Shaping a minibinder against the SIS domain of a Nostoc aminotransferase

A lone histidine stands among the mostly hydrophobic side chains of a helical site on the SIS domain of glutamine--fructose-6-phosphate aminotransferase [isomerizing] from Nostoc sp., the target of this 94-residue minibinder. All structures and binding outcomes here are computed, not measured.

Target sequence: LPENLYTDLEQIHIVACGTSWHAALIGKYLIEQLAGISTQVHYASEYRYAPSPLTSNTLIIGVTQSGETADTLAALAMEKERRQGKEAKYEARLLGITNRPESSLLSHLVPNIISTLAGIEIGVLATKTFTAQLMAFYALALDLAAHRQT

Starting binder: GKEMEEKLVEILKRAVVIGIRIIVKEAENGDEEDREEYREMAEGVVEFLVIVLGLDKDDKEELRDALKALIEGDEDYDEFVENLDEIFERIARR

The predicted pose of the binder on its target:
Amino acid sequence: LPENLYTDLEQIHIVACGTSWHAALIGKYLIEQLAGISTQVHYASEYRYAPSPLTSNTLIIGVTQSGETADTLAALAMEKERRQGKEAKYEARLLGITNRPESSLLSHLVPNIISTLAGIEIGVLATKTFTAQLMAFYALALDLAAHRQT
Amino acid sequence: GKEMEEKLVEILKRAVVIGIRIIVKEAENGDEEDREEYREMAEGVVEFLVIVLGLDKDDKEELRDALKALIEGDEDYDEFVENLDEIFERIARR
Repeated sequence: LPENLYTDLEQIHIVACGTSWHAALIGKYLIEQLAGISTQVHYASEYRYAPSPLTSNTLIIGVTQSGETADTLAALAMEKERRQGKEAKYEARLLGITNRPESSLLSHLVPNIISTLAGIEIGVLATKTFTAQLMAFYALALDLAAHRQT
Repeated sequence: GKEMEEKLVEILKRAVVIGIRIIVKEAENGDEEDREEYREMAEGVVEFLVIVLGLDKDDKEELRDALKALIEGDEDYDEFVENLDEIFERIARR
């Protein structure tokens, strides 16, 4: 992942629907406990219409198995648009977690994607999407922890 | 080191407990289709722990049994946490 996602990172917002939302709740705990970064999880269907106040140095993560979940994409688009033209510290740092990294609507919306299929052999062992999302959050939490403790 | 591994195991245990509590609370209010989805998520949590902690077959089955007992209402949340604590303490002693 690009270094600019980690620079002075202050907090994380995760948006998701359905079972991806449940994976994100576990992911929030892993990130906060392993990396010490304040993390909020939002239902994408609510967040797209009622976002939290604008924050600086924020990583925004959308979790969608298909890369085409309308509410999740809309929440990510809202975060991107509301931060457009602001000071650099408010620029949107967007990340997607998905099983379909290459052709999904998500890949056209966010510059950074964690594929639940491509970078982790865990997807071979745990065939279910939910388990793969948990592994992606675990890997992300460890990566964030490593960058903060260098 | 050994101290870091023990901290990681505790963090994983607590993450699972939090996630499972939410899944079970939602399953109590769902219809049968929702309950099947929640059972699948619970199985996904078990598989996650097997992969991350390298659980053997006996530990995997014990964890699955504890989760099944909670989901089916045979045990309450406090009993589930006690069972999970026993499983994780045994794993830590290995």

That histidine is the target's H22. Binder helix 1 runs from it past the target's Y29 to L34 and Y138, while helix 2 covers the target's T19, F130, T131, L134 and M135. Each round makes two swaps in the working design, the best binder so far, and is judged against it.

Round 1 is A15L+E40K. Edited this way, the binder is predicted to bind less strongly. In helix 1, leucine keeps A15's contacts with the target's Y29 and L30 and adds I26, while position 40 in helix 2 gives up a faint touch on the target's K128. Elsewhere, the binder's L12 and V45 lose their packing and its E26 loses a hydrogen bond to the target's H22. The larger side chain may be wedging the surfaces apart. Neither swap is kept.

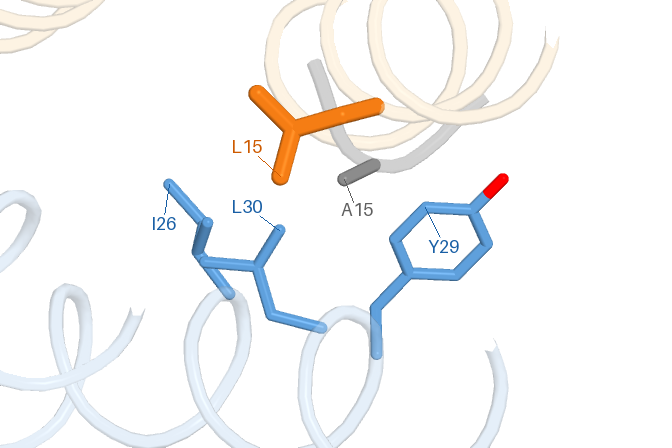
A15L beside the target's I26, Y29 and L30, with the old side chain in gray, the new one in orange and target residues in blue. Dashes in these pictures mark polar contacts in a single prediction; only those that persist from model to model count as bonds in the text.

Round 2 is I11Y+F48Q. The bottom line is far poorer predicted binding. I11 in helix 1 normally rests on the target's Q33 and L34, and F48 in helix 2 on its L134, M135 and Y138. The variant cannot be placed on the target with confidence, so its contacts are unknown. A polar amide probably suits F48's greasy patch badly, though the bulky tyrosine may share the blame. Both swaps are dropped.

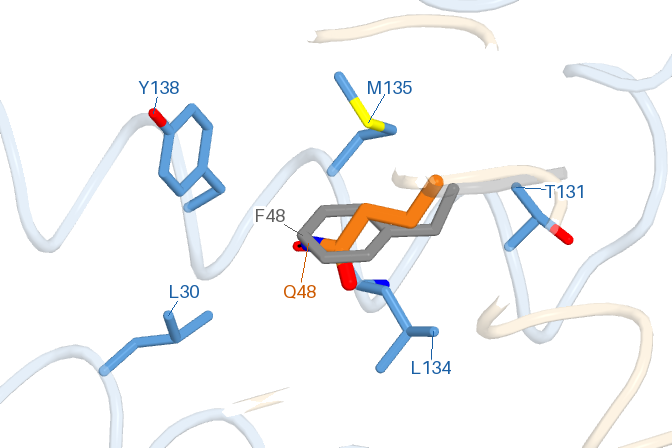
F48Q with the target's L30, T131, L134, M135 and Y138.

Round 3 is R14E+A69L. Once these swaps are made, the predicted interaction is essentially preserved. Glutamate in helix 1 loses R14's hydrogen bond to the target's Y29 but still lies against it, and position 69 in helix 3 makes no lasting contact either way. The hydrogen bond seems dispensable. The working design stays as it is.

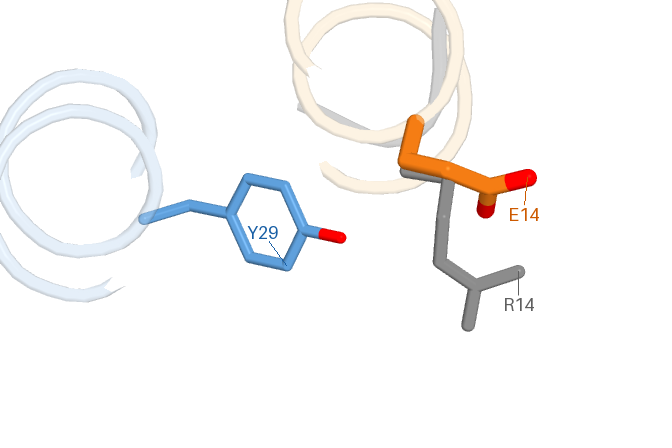
R14E next to the target's Y29.

Round 4 is I22H+E47D. With this pair, the binder is expected to bind more strongly. Histidine in helix 1 leans on the target's L25 as isoleucine did, and aspartate in helix 2 only grazes the target's T131, like the glutamate before it. The binder's Y38 now packs against the target's H22, while its E26 loses the hydrogen bond there. The new aromatic contact may help, but neither swap can be credited alone. Both enter the working design.

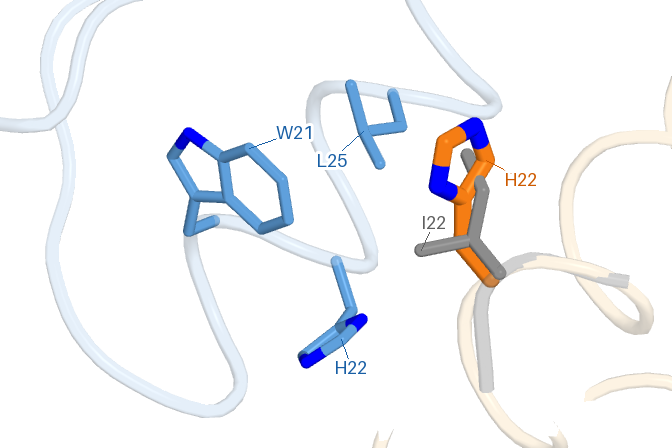
I22H near the target's W21, H22 and L25.

Round 5 is I23V+F48L. The computed verdict is poorer binding. Valine in helix 1 loses I23's light touch on the target's H22 and F130. Leucine at 48 still meets the target's L134 and M135 but no longer reaches Y138. Both swaps shrink a hydrophobic side chain, probably leaving the interface underfilled, and neither is kept.

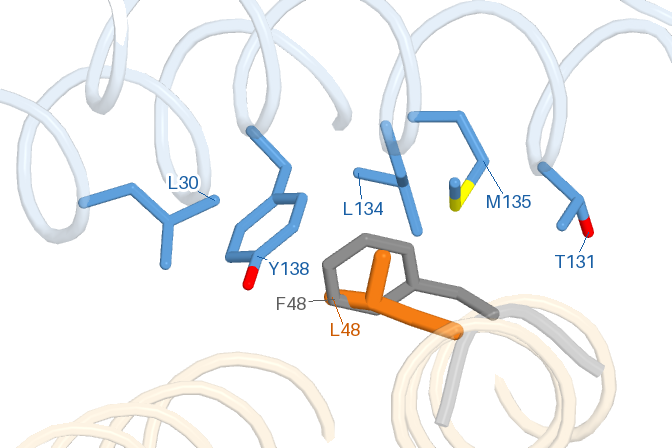
F48L with the target's L30, T131, L134, M135 and Y138.

Round 6 is L12E+M41G. Once it is made, the modelled interaction is severely undermined. In helix 2, M41 spans the target's T19, H22 and F130, whereas glycine merely brushes F130. Glutamate in helix 1 keeps L12's packing on the target's Y138 and adds a hydrogen bond. The binder's I23 gains the target's H22 and its D47 forms a salt bridge with K128, but its L8 comes off Y138 and its Y38 off H22. The new polar bonds apparently cannot pay for the lost packing, and glycine also tends to destabilize a helix. The pair is discarded.

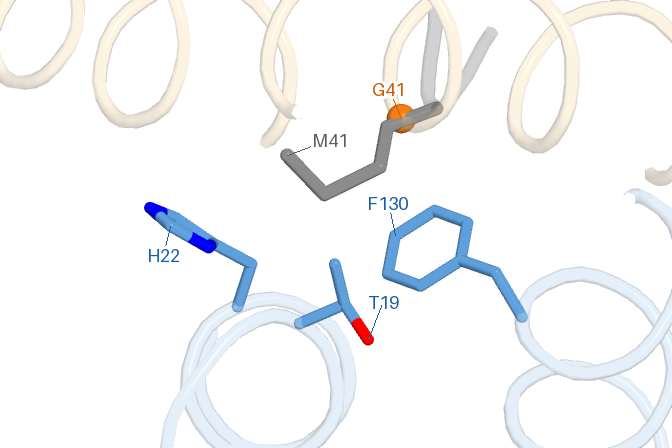
M41G opposite the target's T19, H22 and F130.

Round 7 is A15Y+G44W. If the binder carries these swaps, it is predicted to bind far less strongly. Tyrosine at 15 keeps the target's Y29 but loses L30. In helix 2, tryptophan retains G44's backbone hydrogen bond to the target's T131 and adds packing on K128 and F130. However, the binder's L12 leaves the target's Y138 and its M41 leaves F130. Large rings where a methyl group and a hydrogen sat probably keep the helices from seating closely. Neither is kept.

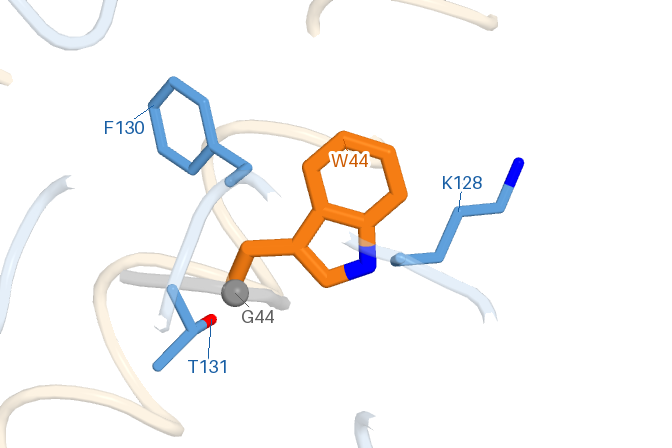
G44W with the target's K128, F130 and T131.

Round 8 is G44N+F48Y. The bottom line is much poorer binding in the prediction. Asparagine touches the target's F130, but the backbone hydrogen bond to T131 is gone. Tyrosine keeps F48's partners, and the binder's D47 again pairs with the target's K128. Crowding at 44 could explain the loss, as could a hydroxyl pushed into a hydrophobic patch at 48. The working design is unchanged.

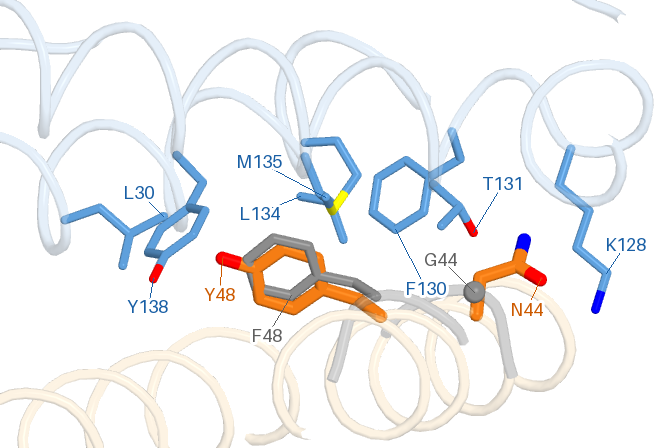
G44N and F48Y with the target's K128, F130, T131, L134, M135 and Y138.

Round 9 is H22N+E43R. With these swaps in place, the predicted interaction is strengthened. Asparagine at binder position 22 only skims the target's H22 and L25, where histidine packed on L25. Position 43 in helix 2 has no lasting contact before or after. The binder's V45 gains the target's I26, which may reflect slightly different seating, but the contacts do not clearly explain the gain. Both swaps are carried forward.

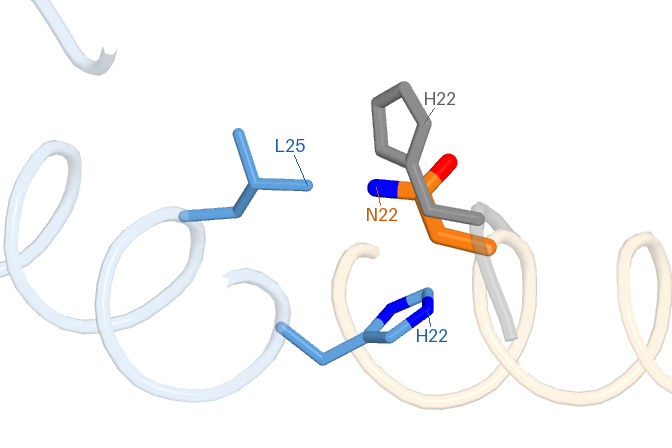
The binder's H22N beside the target's H22 and L25.

Round 10 is G44T+V45I. So edited, the binder is expected to bind less strongly. Threonine packs on the target's F130 and T131 but forfeits the backbone hydrogen bond, while isoleucine next door keeps V45's contacts with I26 and F130. The binder's N22 settles on the target's L25, but its L8, Y38 and I51 lose Y138, H22 and M135 respectively. Every side chain tried at 44, always with a second swap, has come with a loss, suggesting there is little room here. The pair is dropped.

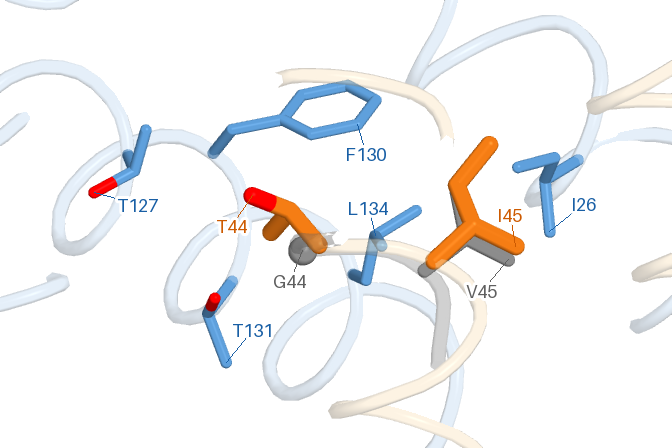
G44T and V45I with the target's I26, T127, F130, T131 and L134.

Round 11 is G19M+Y38H. The modelled result is poorer binding. In helix 1, methionine packs on the target's H22 and I26, where glycine just grazed I26. In helix 2, histidine makes only faint contact with the target's H22, which Y38 packed against. The binder's E26 trades packing on that histidine for a hydrogen bond, its E37 gains the target's T19, and its A15 loses L30. Filling the space at 19 may displace helix 1, or the tyrosine may be missed. Neither swap is kept.

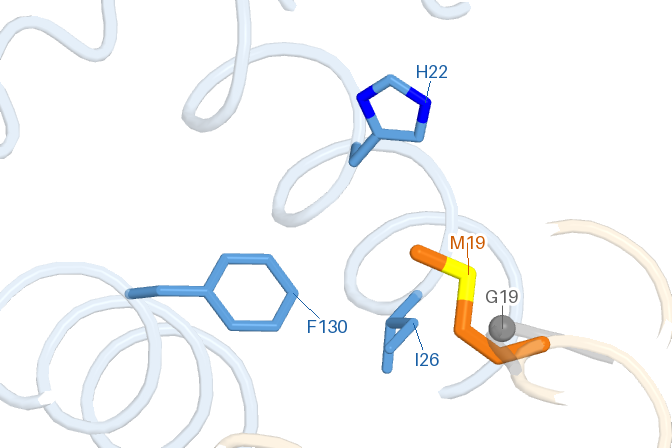
G19M facing the target's H22, I26 and F130.

Round 12 is L12I+A15L. Once both are made, the computed interaction is badly undermined. Isoleucine still meets the target's Y138, and leucine its Y29 and L30, but the binder's R14 stops packing on Y29 and its V45 loses I26. These modest changes do not fully explain so large a drop. It does fit the earlier hints that position 15 tolerates bulk poorly, and branching near the backbone at 12 may add strain. Both are discarded.

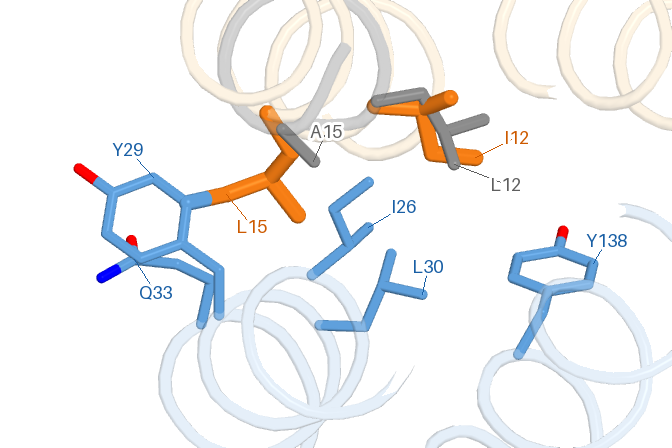
L12I and A15L with the target's I26, Y29, L30, Q33 and Y138.

Round 13 is L8I+I23L. With these helix 1 swaps, the binder is predicted to bind more strongly. Isoleucine at 8 keeps the target's Y138 but lets go of L34, and the binder's V45 loses I26. Leucine at 23 packs on both the target's H22 and F130, where I23 had by now settled on F130 alone. Bridging those rings is a plausible source of the gain, consistent with the loss when valine sat here, though neither change was tested alone. Both join the working design.

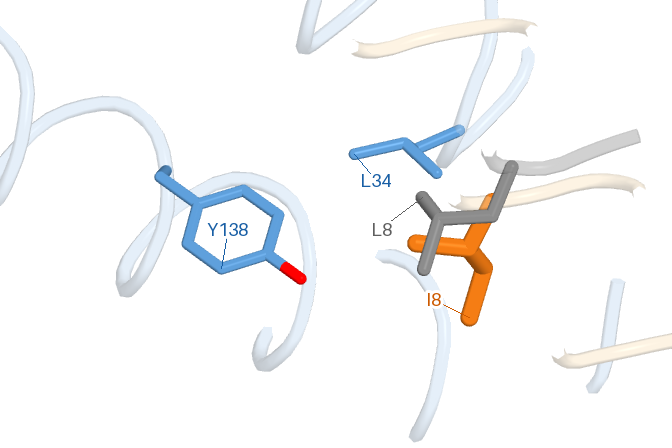
L8I beside the target's L34 and Y138.

Round 14 is I11V+E40N. The bottom line is that predicted binding is about the same. Valine keeps I11's contacts with the target's Q33 and L34, and position 40 has no steady partner as either residue. A smaller branched side chain seems sufficient at 11. The working design stands.

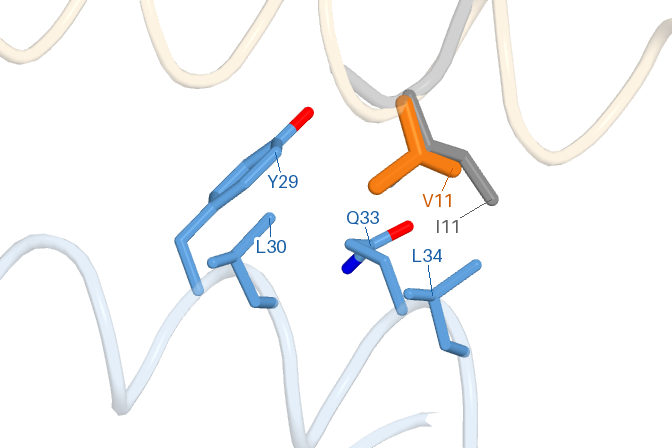
I11V with the target's Y29, L30, Q33 and L34.

Round 15 is I11V+I18R. After these swaps, the modelled interaction is largely preserved. Valine again holds the target's Q33 and L34. Arginine in helix 1 lies against the target's Y29 as I18 did, probably using the hydrocarbon part of its side chain. The binder's I8 picks up the target's L142 while its L23 loses F130. Neither swap is adopted.

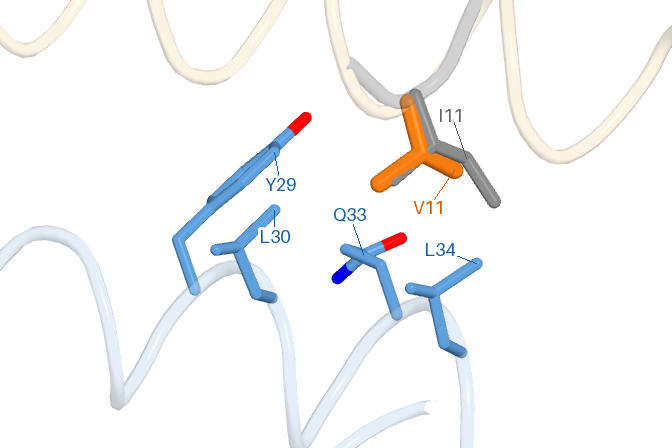
I11V near the target's Y29, L30, Q33 and L34.

The best design overall comes from round 13. It differs from the start by L8I+I22N+I23L+E43R+E47D, has a confidently modelled interface, and is predicted to bind far better.

Final binder: GKEMEEKIVEILKRAVVIGIRNLVKEAENGDEEDREEYREMARGVVDFLVIVLGLDKDDKEELRDALKALIEGDEDYDEFVENLDEIFERIARR

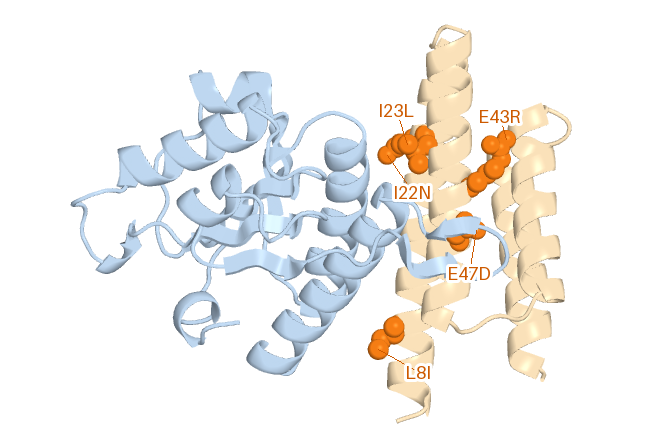
The whole final complex, with the target in pale blue, the binder in pale orange and side chains that differ from the start as orange spheres.

Because the swaps come in pairs, lessons about single positions remain inferences. For this target, the predictions favor close hydrophobic packing from both helices. Binder F48 covers the target's L134, M135 and Y138, supported by I8, L12, I51 and V52. Binder M41 spans the target's T19, H22 and F130, with L23 against both rings, Y38 on the histidine and V45 on F130 and L134. Between these clusters, the predictions favor small residues: alanine at 15, glycine at 44 with its backbone bond to the target's T131, and possibly glycine at 19.

There is more latitude at binder position 11, which takes isoleucine or valine, at 14 and 18, which can rest charged side chains on the target's Y29, and at 22, which accepts polar residues. The changes to avoid are adding bulk at 15 or 44, shrinking 23 or 41, replacing L12 or F48, and giving up packing for an extra hydrogen bond or salt bridge.